The target is a TIGR04452 family lipoprotein from Leptospira: MKYFKFLLFIFLFINCNNLGKSGIGEETILGRDIFDELNVYIGIFAQDVANDRVNYSRRLTDIAILSRWYDAMGVRYQKRDLSFNRKKAKSCITLTSSYLLATRDATGTLLLAAGCKLDPVAPYPLP

The starting design is a 70-residue minibinder with three helices: SEEEAEEALKRFLAALLLFKKNGNTDKIRFLKERVRDRIRKLRASGNPEYEERIDFLERFDKLIVEVLAQ

A model of the two together, with the target as the first chain:
């Protein structure tokens, strides 16, 4: 059975549904929706690592490292009500989540996120 | 899906090229070692369910090698 393609299919399905359900214009996405999507991937990662019981303690360390994924990408908690470019946000999420799930490398994920840092479209929430 | 895999690889290449442009070859080598360590671990398991993940990781490695050779 092709386990990796199955995960990518589920991953793509979740990604599309979450972005569409946010309801923000086609060109933008709210910081909180980016934040929520990253939490979904952290959950998928945690489950993937939990199925490998040999590395349980490493899983806890990696999850703690991934708590900084949002800040590395430039989506700090205080920016959750700001709008970001949807295409850039999707590209950064696809890059970092695909790397994370393929390699299980939390540190490399943060490194890629920092290189893909997002800037908000406006300094205040859009209507 | 293969479409999402291609998008991830395209964005990975762009990230590598940016690191190289900025003189951050240490970051590129870090990623190389992490990818290769993962490939080695998955191959050592002998589990055929990892075959496609290994292929995907080898595509990451190919991009890293190509960027470092420039």
């Amino acid at each position: 059975m092709k386990y990796f393609k199955f995960l990518l299919f589920i991953f793509l399905f979740i990604n599309c549904n979450n972005l569409g359900k946010s309801g923000i214009g086609e060109e933008t996405i709210l910081g909180r929706d980016i934040f929520d999507e990253l939490n979904v991937y952290i959950g998928i990662f945690a489950q993937d690592v939990a199925n490998d019981r040999v590395n349980y303690s490493r899983r806890l360390t990696d999850i703690a490292i991934l708590s900084r994924w949002y800040d590395a990408m430039g989506v700090r908690y205080q920016k959750r009500d700001l709008s970001f470019n949807r295409k850039k946000a999707k590209s950064c999420i696809t890059l970092t989540s695909s790397y994370l799930l393929a390699t299980r490398d939390a540190t490399g994920t943060l490194l890629l996120a920092a290189g893909c840092k997002l800037d908000p479209v406006a300094p205040y929430p859009l209507p | 899906s293969e479409e999402e895999a291609e998008e991830a690889l395209k964005r990975f290449l762009a990230a590598l090229l940016l690191f190289k442009k900025n003189g951050n070859t240490d970051k590129i080598r870090f990623l190389k070692e992490r990818v290769r360590d993962r490939i080695r671990k998955l191959r050592a398991s002998g589990n055929p369910e990892y075959e496609e993940r290994i292929d995907f990781l080898e595509r990451f490695d190919k991009l890293i090698v190509e960027v470092l050779a420039q």

The site is mostly helical. One stretch of the target runs from Lys87 to Thr103 and presents Ser91, Leu95, Tyr99 and Ala102. A loop carrying Arg104 and Asp105 then leads into a second stretch, with Thr107, Leu111 and Leu112. The binder's first helix lies across target Leu95, its second reaches the loop and Leu111, and its third covers Ala102.

All structures and binding effects here are computed, not measured. Each variant is built on and compared with the reference, meaning the best design so far, which is initially the starting design.

## Variant 1: position 57

Binder Leu57, in helix 3, rests against target Ala102 and Thr103. What happens with the small, polar replacement p.Leu57Ser?

Result: The change is predicted to be strongly deleterious. Ser57 hydrogen-bonds to the backbone of target Ala102, and contacts appear elsewhere, including a salt bridge from binder Arg53 to target Asp48. These apparently cannot replace leucine's hydrophobic bulk.

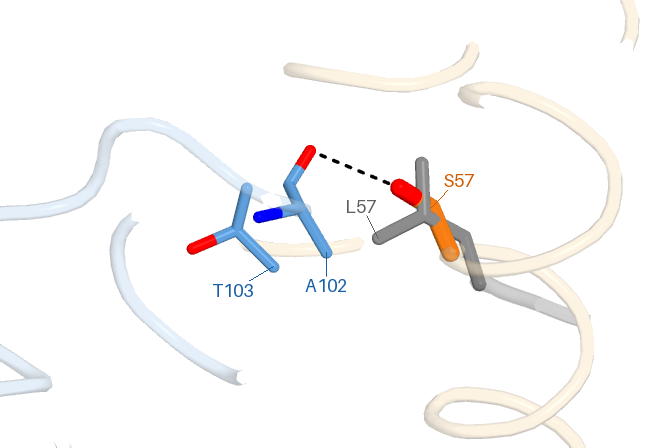
p.Leu57Ser beside target Ala102 and Thr103, with the old side chain gray, the new one orange and target residues blue. Here and below, any dashes link polar atoms that lie close in one sampled model; only those that persist from model to model count as bonds in the text.

## Variant 2: position 12

In helix 1, binder Phe12 sits among target Leu95, Tyr99 and Leu112. What does adding a hydroxyl with p.Phe12Tyr do?

Result: It is predicted to be highly deleterious, and the binder can no longer be placed with confidence. This hydrophobic patch may offer the hydroxyl neither room nor a partner.

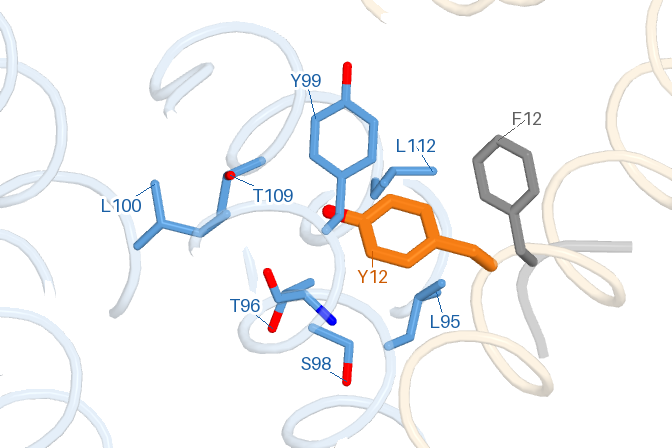
p.Phe12Tyr overlaid on the reference pose, near target Leu95, Tyr99 and Leu112.

## Variant 3: position 11

Binder Arg11, in helix 1, hydrogen-bonds to target Ser91 and lies along it and Leu95. How does p.Arg11Ile fare?

Result: Isoleucine is predicted to be deleterious. It touches target Ser91, Thr94 and Leu95 but cannot make the hydrogen bond, and binder Phe12 loses contact with target Tyr99. Either loss could contribute.

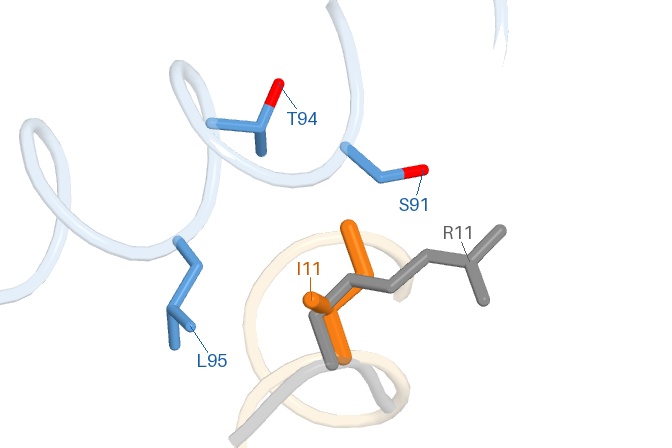
p.Arg11Ile with target Ser91, Thr94 and Leu95.

## Variant 4: position 35

Binder Val35, in helix 2, only grazes target Tyr99 and Thr103. What comes of enlarging it with p.Val35Tyr?

Result: A strongly deleterious effect is predicted, with no reliable arrangement of the complex. Valine's light contact need not mean there is space for a ring.

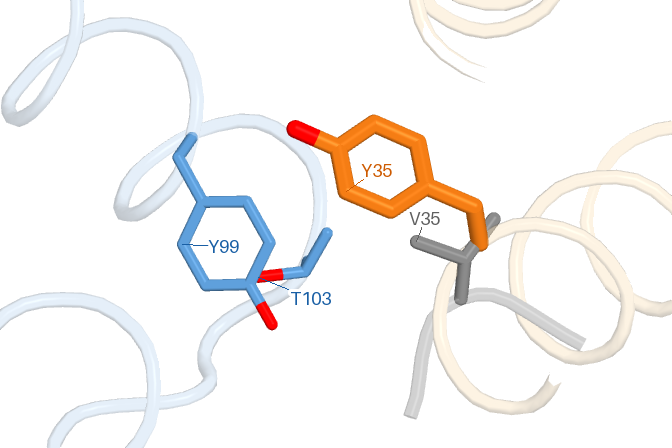
p.Val35Tyr with target Tyr99 and Thr103.

## Variant 5: position 11

Binder Arg11 brings a positive charge to its contacts with target Ser91 and Leu95. What if p.Arg11Glu reverses that charge?

Result: The change is predicted to be beneficial, and this variant becomes the reference. Glu11 keeps both packing partners, though not the hydrogen bond. A negative charge probably suits the nearby target Lys87, Lys88 and Lys90, an advantage isoleucine lacks, although no salt bridge from Glu11 appears in this structure.

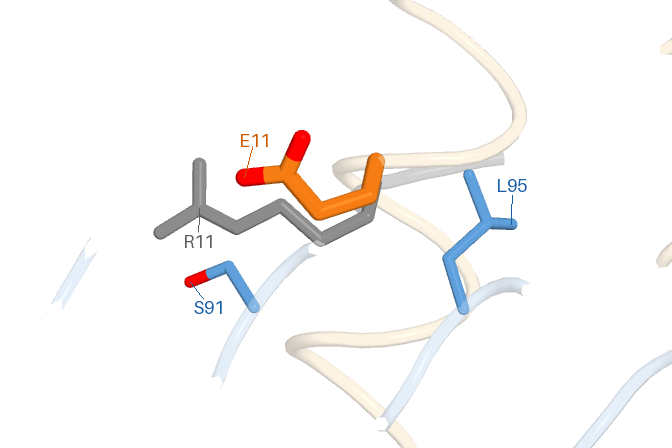
p.Arg11Glu with target Ser91 and Leu95.

## Variant 6: positions 30, 35 and 53

In the binder's helix 2, Phe30 lies on target Thr107 and Leu111, while Val35 skims target Tyr99 and Thr103. Binder Arg53, in helix 3, meets target Phe6 near the similarly charged Arg104. What does p.Phe30Tyr + p.Val35Tyr + p.Arg53Phe do?

Result: Together they are predicted to be strongly deleterious. The binder shifts, with Tyr30 hydrogen-bonding to target Asp105, Tyr35 meeting target Tyr99, and Phe53 reaching target Phe4, Leu8 and Ala102. Tyr35 is the likeliest cause, given its effect alone, but the others may contribute.

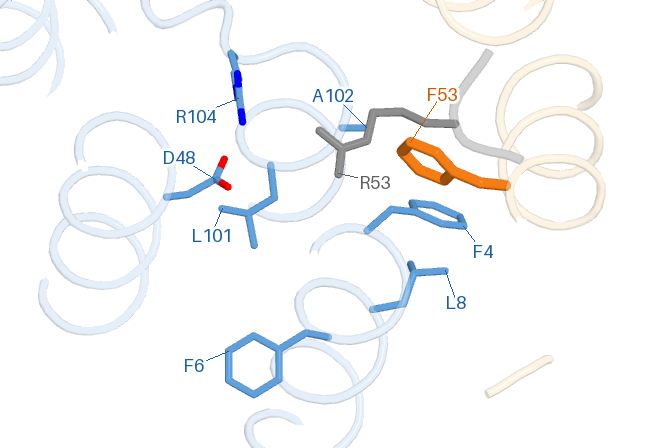
p.Arg53Phe among target Phe4, Phe6, Leu8, Ala102 and Arg104.

## Variant 7: position 35

Leucine is one carbon larger than binder Val35, which brushes target Tyr99 and Thr103. How does p.Val35Leu compare?

Result: This too is predicted to be highly deleterious. Leu35 makes only faint contact with target Thr103, and the binder moves. With both larger replacements faring poorly, the position seems to need valine's compact shape.

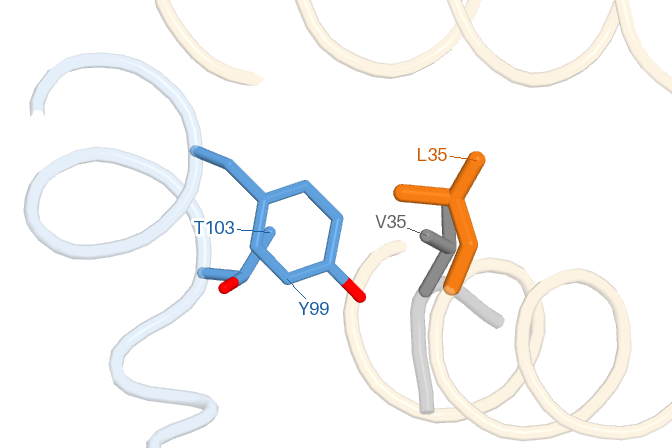
p.Val35Leu with target Tyr99 and Thr103.

## Variant 8: position 8

Binder Ala8, in helix 1, just reaches target Thr94, Leu95 and Ser98. What is the effect of p.Ala8Thr?

Result: It is predicted to be neutral and is not kept. Thr8 settles against target Leu95, but the binder shifts and loses packing against target Phe6 and Phe11, as well as its Phe12 contact with target Tyr99. Gain and losses may cancel.

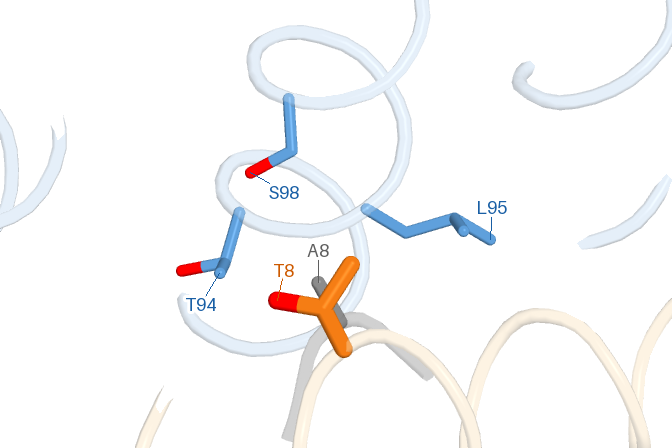
p.Ala8Thr with target Thr94, Leu95 and Ser98.

## Variant 9: positions 4, 19 and 60

In the binder's helix 1, Glu4 leans on target Phe11 and Phe19 grazes target Leu111. Binder Phe60, in helix 3, brushes target Tyr99 and Ala102. What follows from p.Glu4Asp + p.Phe19Tyr + p.Phe60Tyr?

Result: The set is predicted to be neutral, so the reference stands. The shorter Asp4 gives up target Phe11, Tyr19 hydrogen-bonds to the backbone of target Leu111, and Tyr60 stays in light contact. These positions may be tolerant, or their effects may offset one another.

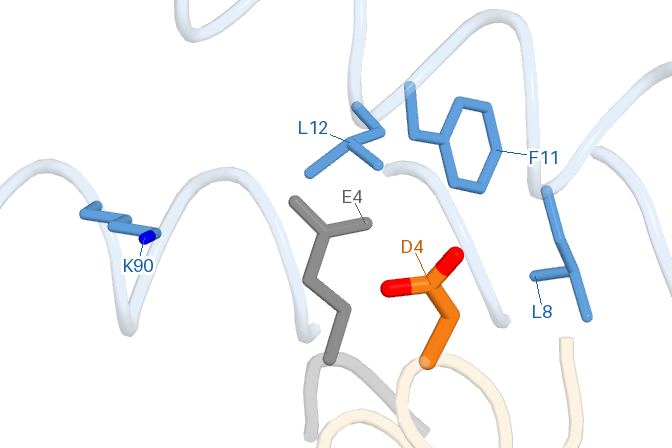
p.Glu4Asp with target Leu8, Phe11, Leu12 and Lys90.

## Variant 10: positions 5, 38 and 53

Binder Ala5, in helix 1, lightly touches target Tyr3 and Leu7. Binder Arg38, in helix 2, lies against target Thr103 and Arg104, and binder Arg53 against target Phe6. How does p.Ala5Tyr + p.Arg38Asp + p.Arg53Tyr fare?

Result: The combination is predicted to be strongly deleterious and gives no trustworthy pose. Removing positive charges near target Arg104 might ease repulsion, but any such gain seems to be outweighed. No single change can be blamed.

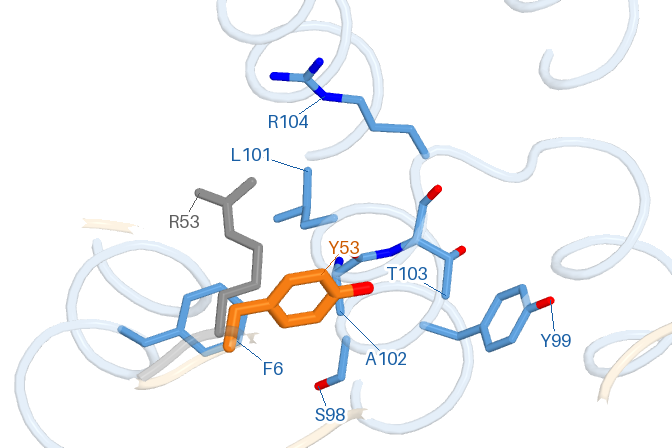
p.Arg53Tyr overlaid on the reference pose, near target Phe6, Ala102 and Arg104.

## Variant 11: positions 8, 31 and 38

Binder Leu31, in helix 2, fits against target Tyr99 and Gly108. Binder Ala8 skims the area around target Leu95, and binder Arg38 meets target Thr103 and Arg104. What about p.Ala8Gln + p.Leu31Phe + p.Arg38Ser?

Result: The predicted effect is highly deleterious, and the binder's placement is uncertain. Crowding at position 8 or 31 is plausible, as is lost packing at 38, but these cannot be separated.

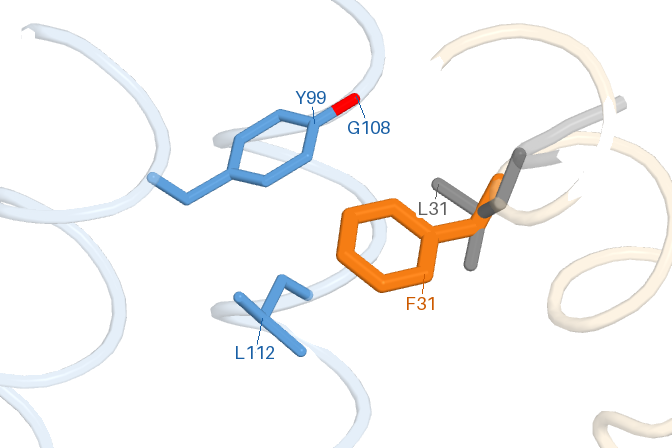
p.Leu31Phe with target Tyr99, Gly108 and Leu112.

## Variant 12: positions 31, 34 and 52

Binder Arg34, in helix 2, forms a salt bridge with target Asp105 close to target Arg58. Binder Leu31 touches target Tyr99 and Gly108, while Glu52, in the binder's helix 3, contacts target Lys5 and hydrogen-bonds to the backbone of target Phe6. What does p.Leu31Met + p.Arg34Phe + p.Glu52Val bring?

Result: It is predicted to be strongly deleterious, and no convincing complex emerges. Phenylalanine and valine cannot make the polar interactions they replace, which may be part of the cost.

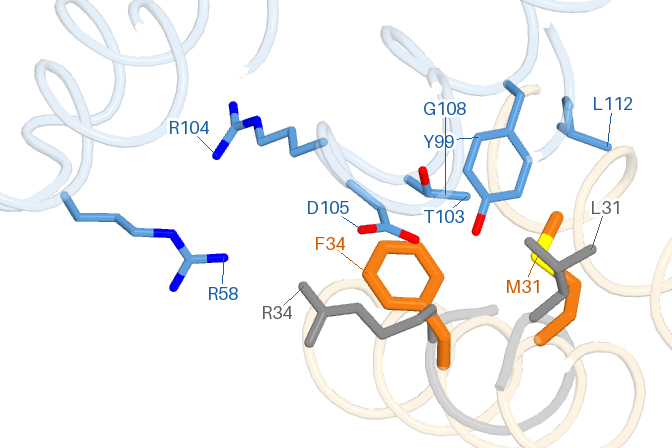
p.Leu31Met + p.Arg34Phe overlaid on the reference pose, near target Arg58, Tyr99, Asp105 and Gly108.

## Variant 13: positions 12, 34 and 59

Binder Phe12 covers target Leu95, Tyr99 and Leu112, and binder Arg34 pairs with target Asp105. In helix 3, binder Arg59 hydrogen-bonds to target Tyr3. How does the design respond to p.Phe12Asn + p.Arg34Gln + p.Arg59His?

Result: These changes are predicted to be highly deleterious, leaving the pose unresolved. Losing the Phe12 ring is a reasonable suspect, given that position's sensitivity to tyrosine, though asparagine is not tested alone.

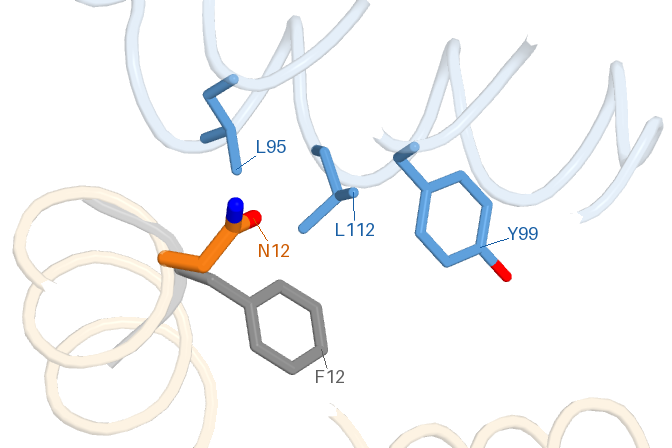
p.Phe12Asn overlaid on the reference pose, near target Leu95, Tyr99 and Leu112.

## Variant 14: position 38

Binder Arg38 contacts target Thr103 and Arg104, putting two positive charges together. What happens when p.Arg38Gln removes one?

Result: Glutamine is predicted to be neutral and is not adopted. It keeps contact with target Thr103 but not Arg104, while binder Arg53 gains a hydrogen bond to the backbone of target Ala102. Reduced repulsion may balance reduced packing.

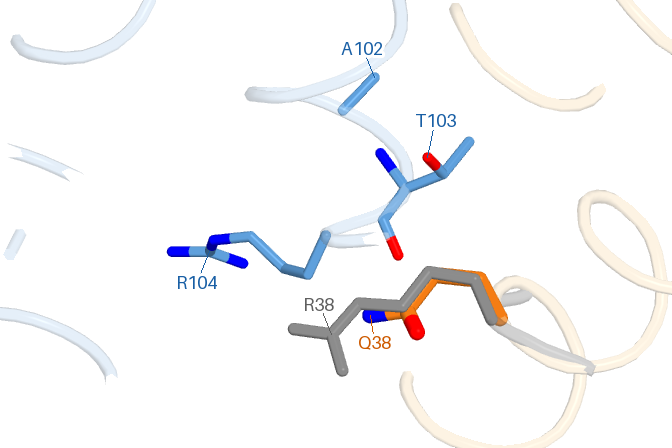
p.Arg38Gln with target Ala102, Thr103 and Arg104.

## Variant 15: position 56

Binder Phe56, in helix 3, rests on target Ser98 and Ala102. What does p.Phe56Tyr do?

Result: The prediction is neutral, and the reference is unchanged. Tyr56 contacts target Phe4 and Ala102. Unlike position 12, this spot appears to have room for a hydroxyl.

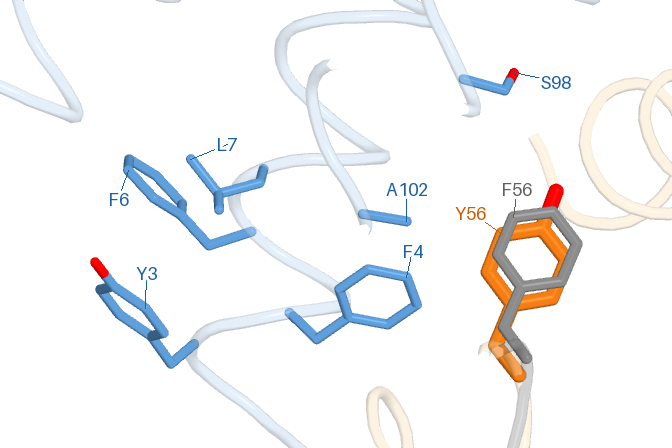
p.Phe56Tyr with target Phe4, Ser98 and Ala102.

## Variant 16: position 38

The long, flexible binder Arg38 lies along target Thr103 and Arg104. How does the compact ring of p.Arg38His compare?

Result: Histidine is predicted to be deleterious. It keeps both partners, and binder Glu7 gains a salt bridge with target Lys90, but binder Leu57 loses target Thr103 and binder Arg53 loses target Phe6. The ring may fit less easily than arginine or glutamine, though the contacts give no clear explanation.

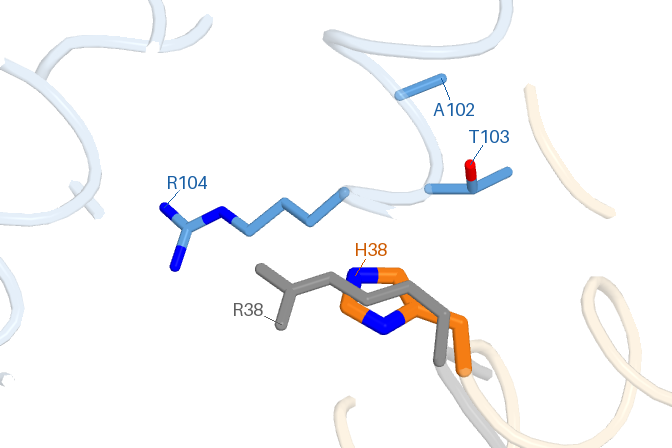
p.Arg38His with target Ala102, Thr103 and Arg104.

## Variant 17: position 50

Binder Tyr50, in helix 3, makes glancing contact with target Asp52. What if p.Tyr50Gly removes its side chain?

Result: The removal is predicted to be neutral and is not carried forward. Gly50 has no lasting target contact, and the salt bridge between binder Arg34 and target Asp105 disappears. Neither the ring nor that bridge seems essential.

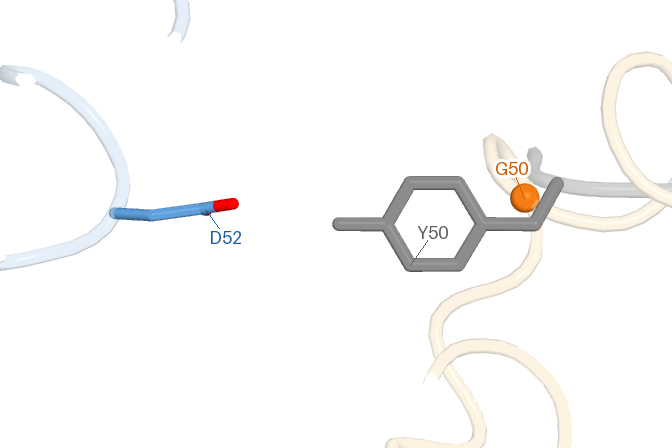
p.Tyr50Gly with target Asp52.

## Variant 18: positions 7, 19 and 59

Binder Glu7, in helix 1, hydrogen-bonds to target Ser91, as binder Arg59 does to target Tyr3. Binder Phe19 brushes target Leu111. What comes of p.Glu7Ile + p.Phe19Ile + p.Arg59Tyr?

Result: The trio is predicted to be neutral, so the reference stays. Ile7 lies on target Ser91 and Thr94, Ile19 remains in faint contact, and Tyr59 finds no steady partner. Binder Glu11 gains a salt bridge with target Lys88, and binder Ala15 and Leu18 reach target Gly115, perhaps compensating for the lost hydrogen bonds.

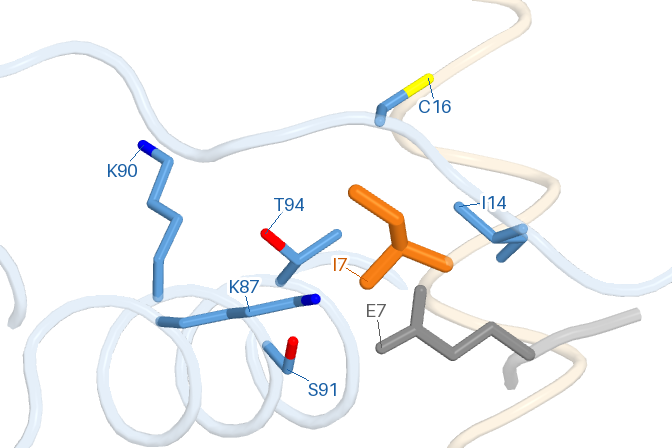
p.Glu7Ile with target Lys87, Lys90, Ser91 and Thr94.

## Variant 19: positions 15, 30 and 34

Binder Ala15, in helix 1, scarcely reaches target Leu95 and Leu112. Binder Phe30 covers target Thr107 and Leu111, and binder Arg34 pairs with target Asp105 near target Arg58. What is the effect of p.Ala15Val + p.Phe30Tyr + p.Arg34Lys?

Result: The combination is predicted to be beneficial and becomes the reference. Val15 fits against target Leu112, Gly115 and Cys116. Tyr30 keeps the ring's contacts and adds a hydrogen bond to target Asp105. Lys34 still touches that aspartate, without the salt bridge or the close approach to target Arg58. Binder Glu11 also pairs with target Lys88.

Fuller packing, the new hydrogen bond and less repulsion could each help, but none is isolated. Tyr30 also appears in variant 6, where the accompanying changes may mask any benefit.

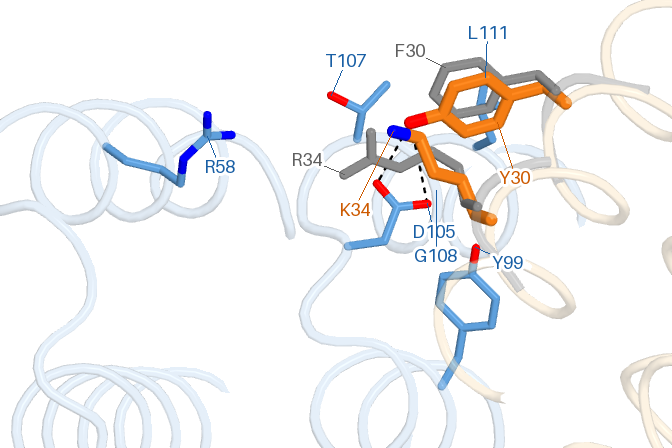
p.Phe30Tyr + p.Arg34Lys with target Arg58, Asp105, Thr107 and Leu111.

## The final design

The best design overall is variant 19, which carries p.Arg11Glu + p.Ala15Val + p.Phe30Tyr + p.Arg34Lys. Together these changes are predicted to be strongly beneficial relative to the start, and the interface is modelled with confidence.

Its sequence is: SEEEAEEALKEFLAVLLLFKKNGNTDKIRYLKEKVRDRIRKLRASGNPEYEERIDFLERFDKLIVEVLAQ

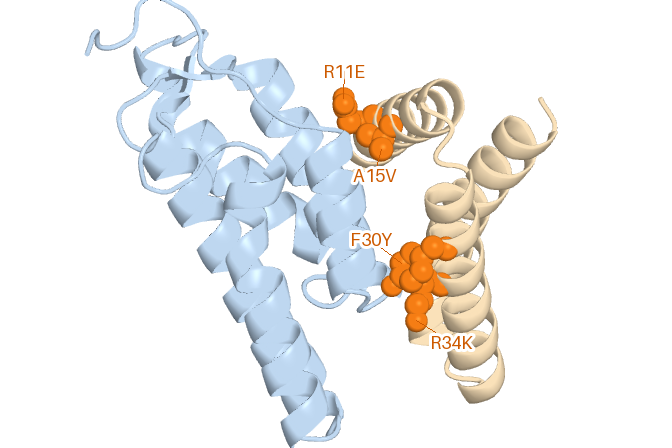
The final complex, with the target pale blue, the binder pale orange and side chains that differ from the start as orange spheres.

## What this target wants

The predictions favor a closely fitted hydrophobic center. Binder Phe12 sits on target Leu95 and Leu112, binder Leu57 on target Ala102, and a compact valine suits binder position 35. Binder Val15 and Leu31 extend the packing around target Leu112, though neither position is tested alone. Binder position 56 accepts either phenylalanine or tyrosine.

Around that center, they favor polar groups matched to the target's charges. Glutamate at binder position 11, near target Lys88, is the only change predicted to help on its own. Binder Tyr30 and Lys34 suit target Asp105 as part of a set with Val15, and binder position 38 does best with a flexible polar side chain, arginine or glutamine.

The predictions argue against a hydroxyl on binder Phe12, extra bulk at 35, serine at 57, isoleucine at 11 and histidine at 38. They also counsel against treating a light contact as spare room, or trading hydrophobic packing for a new hydrogen bond.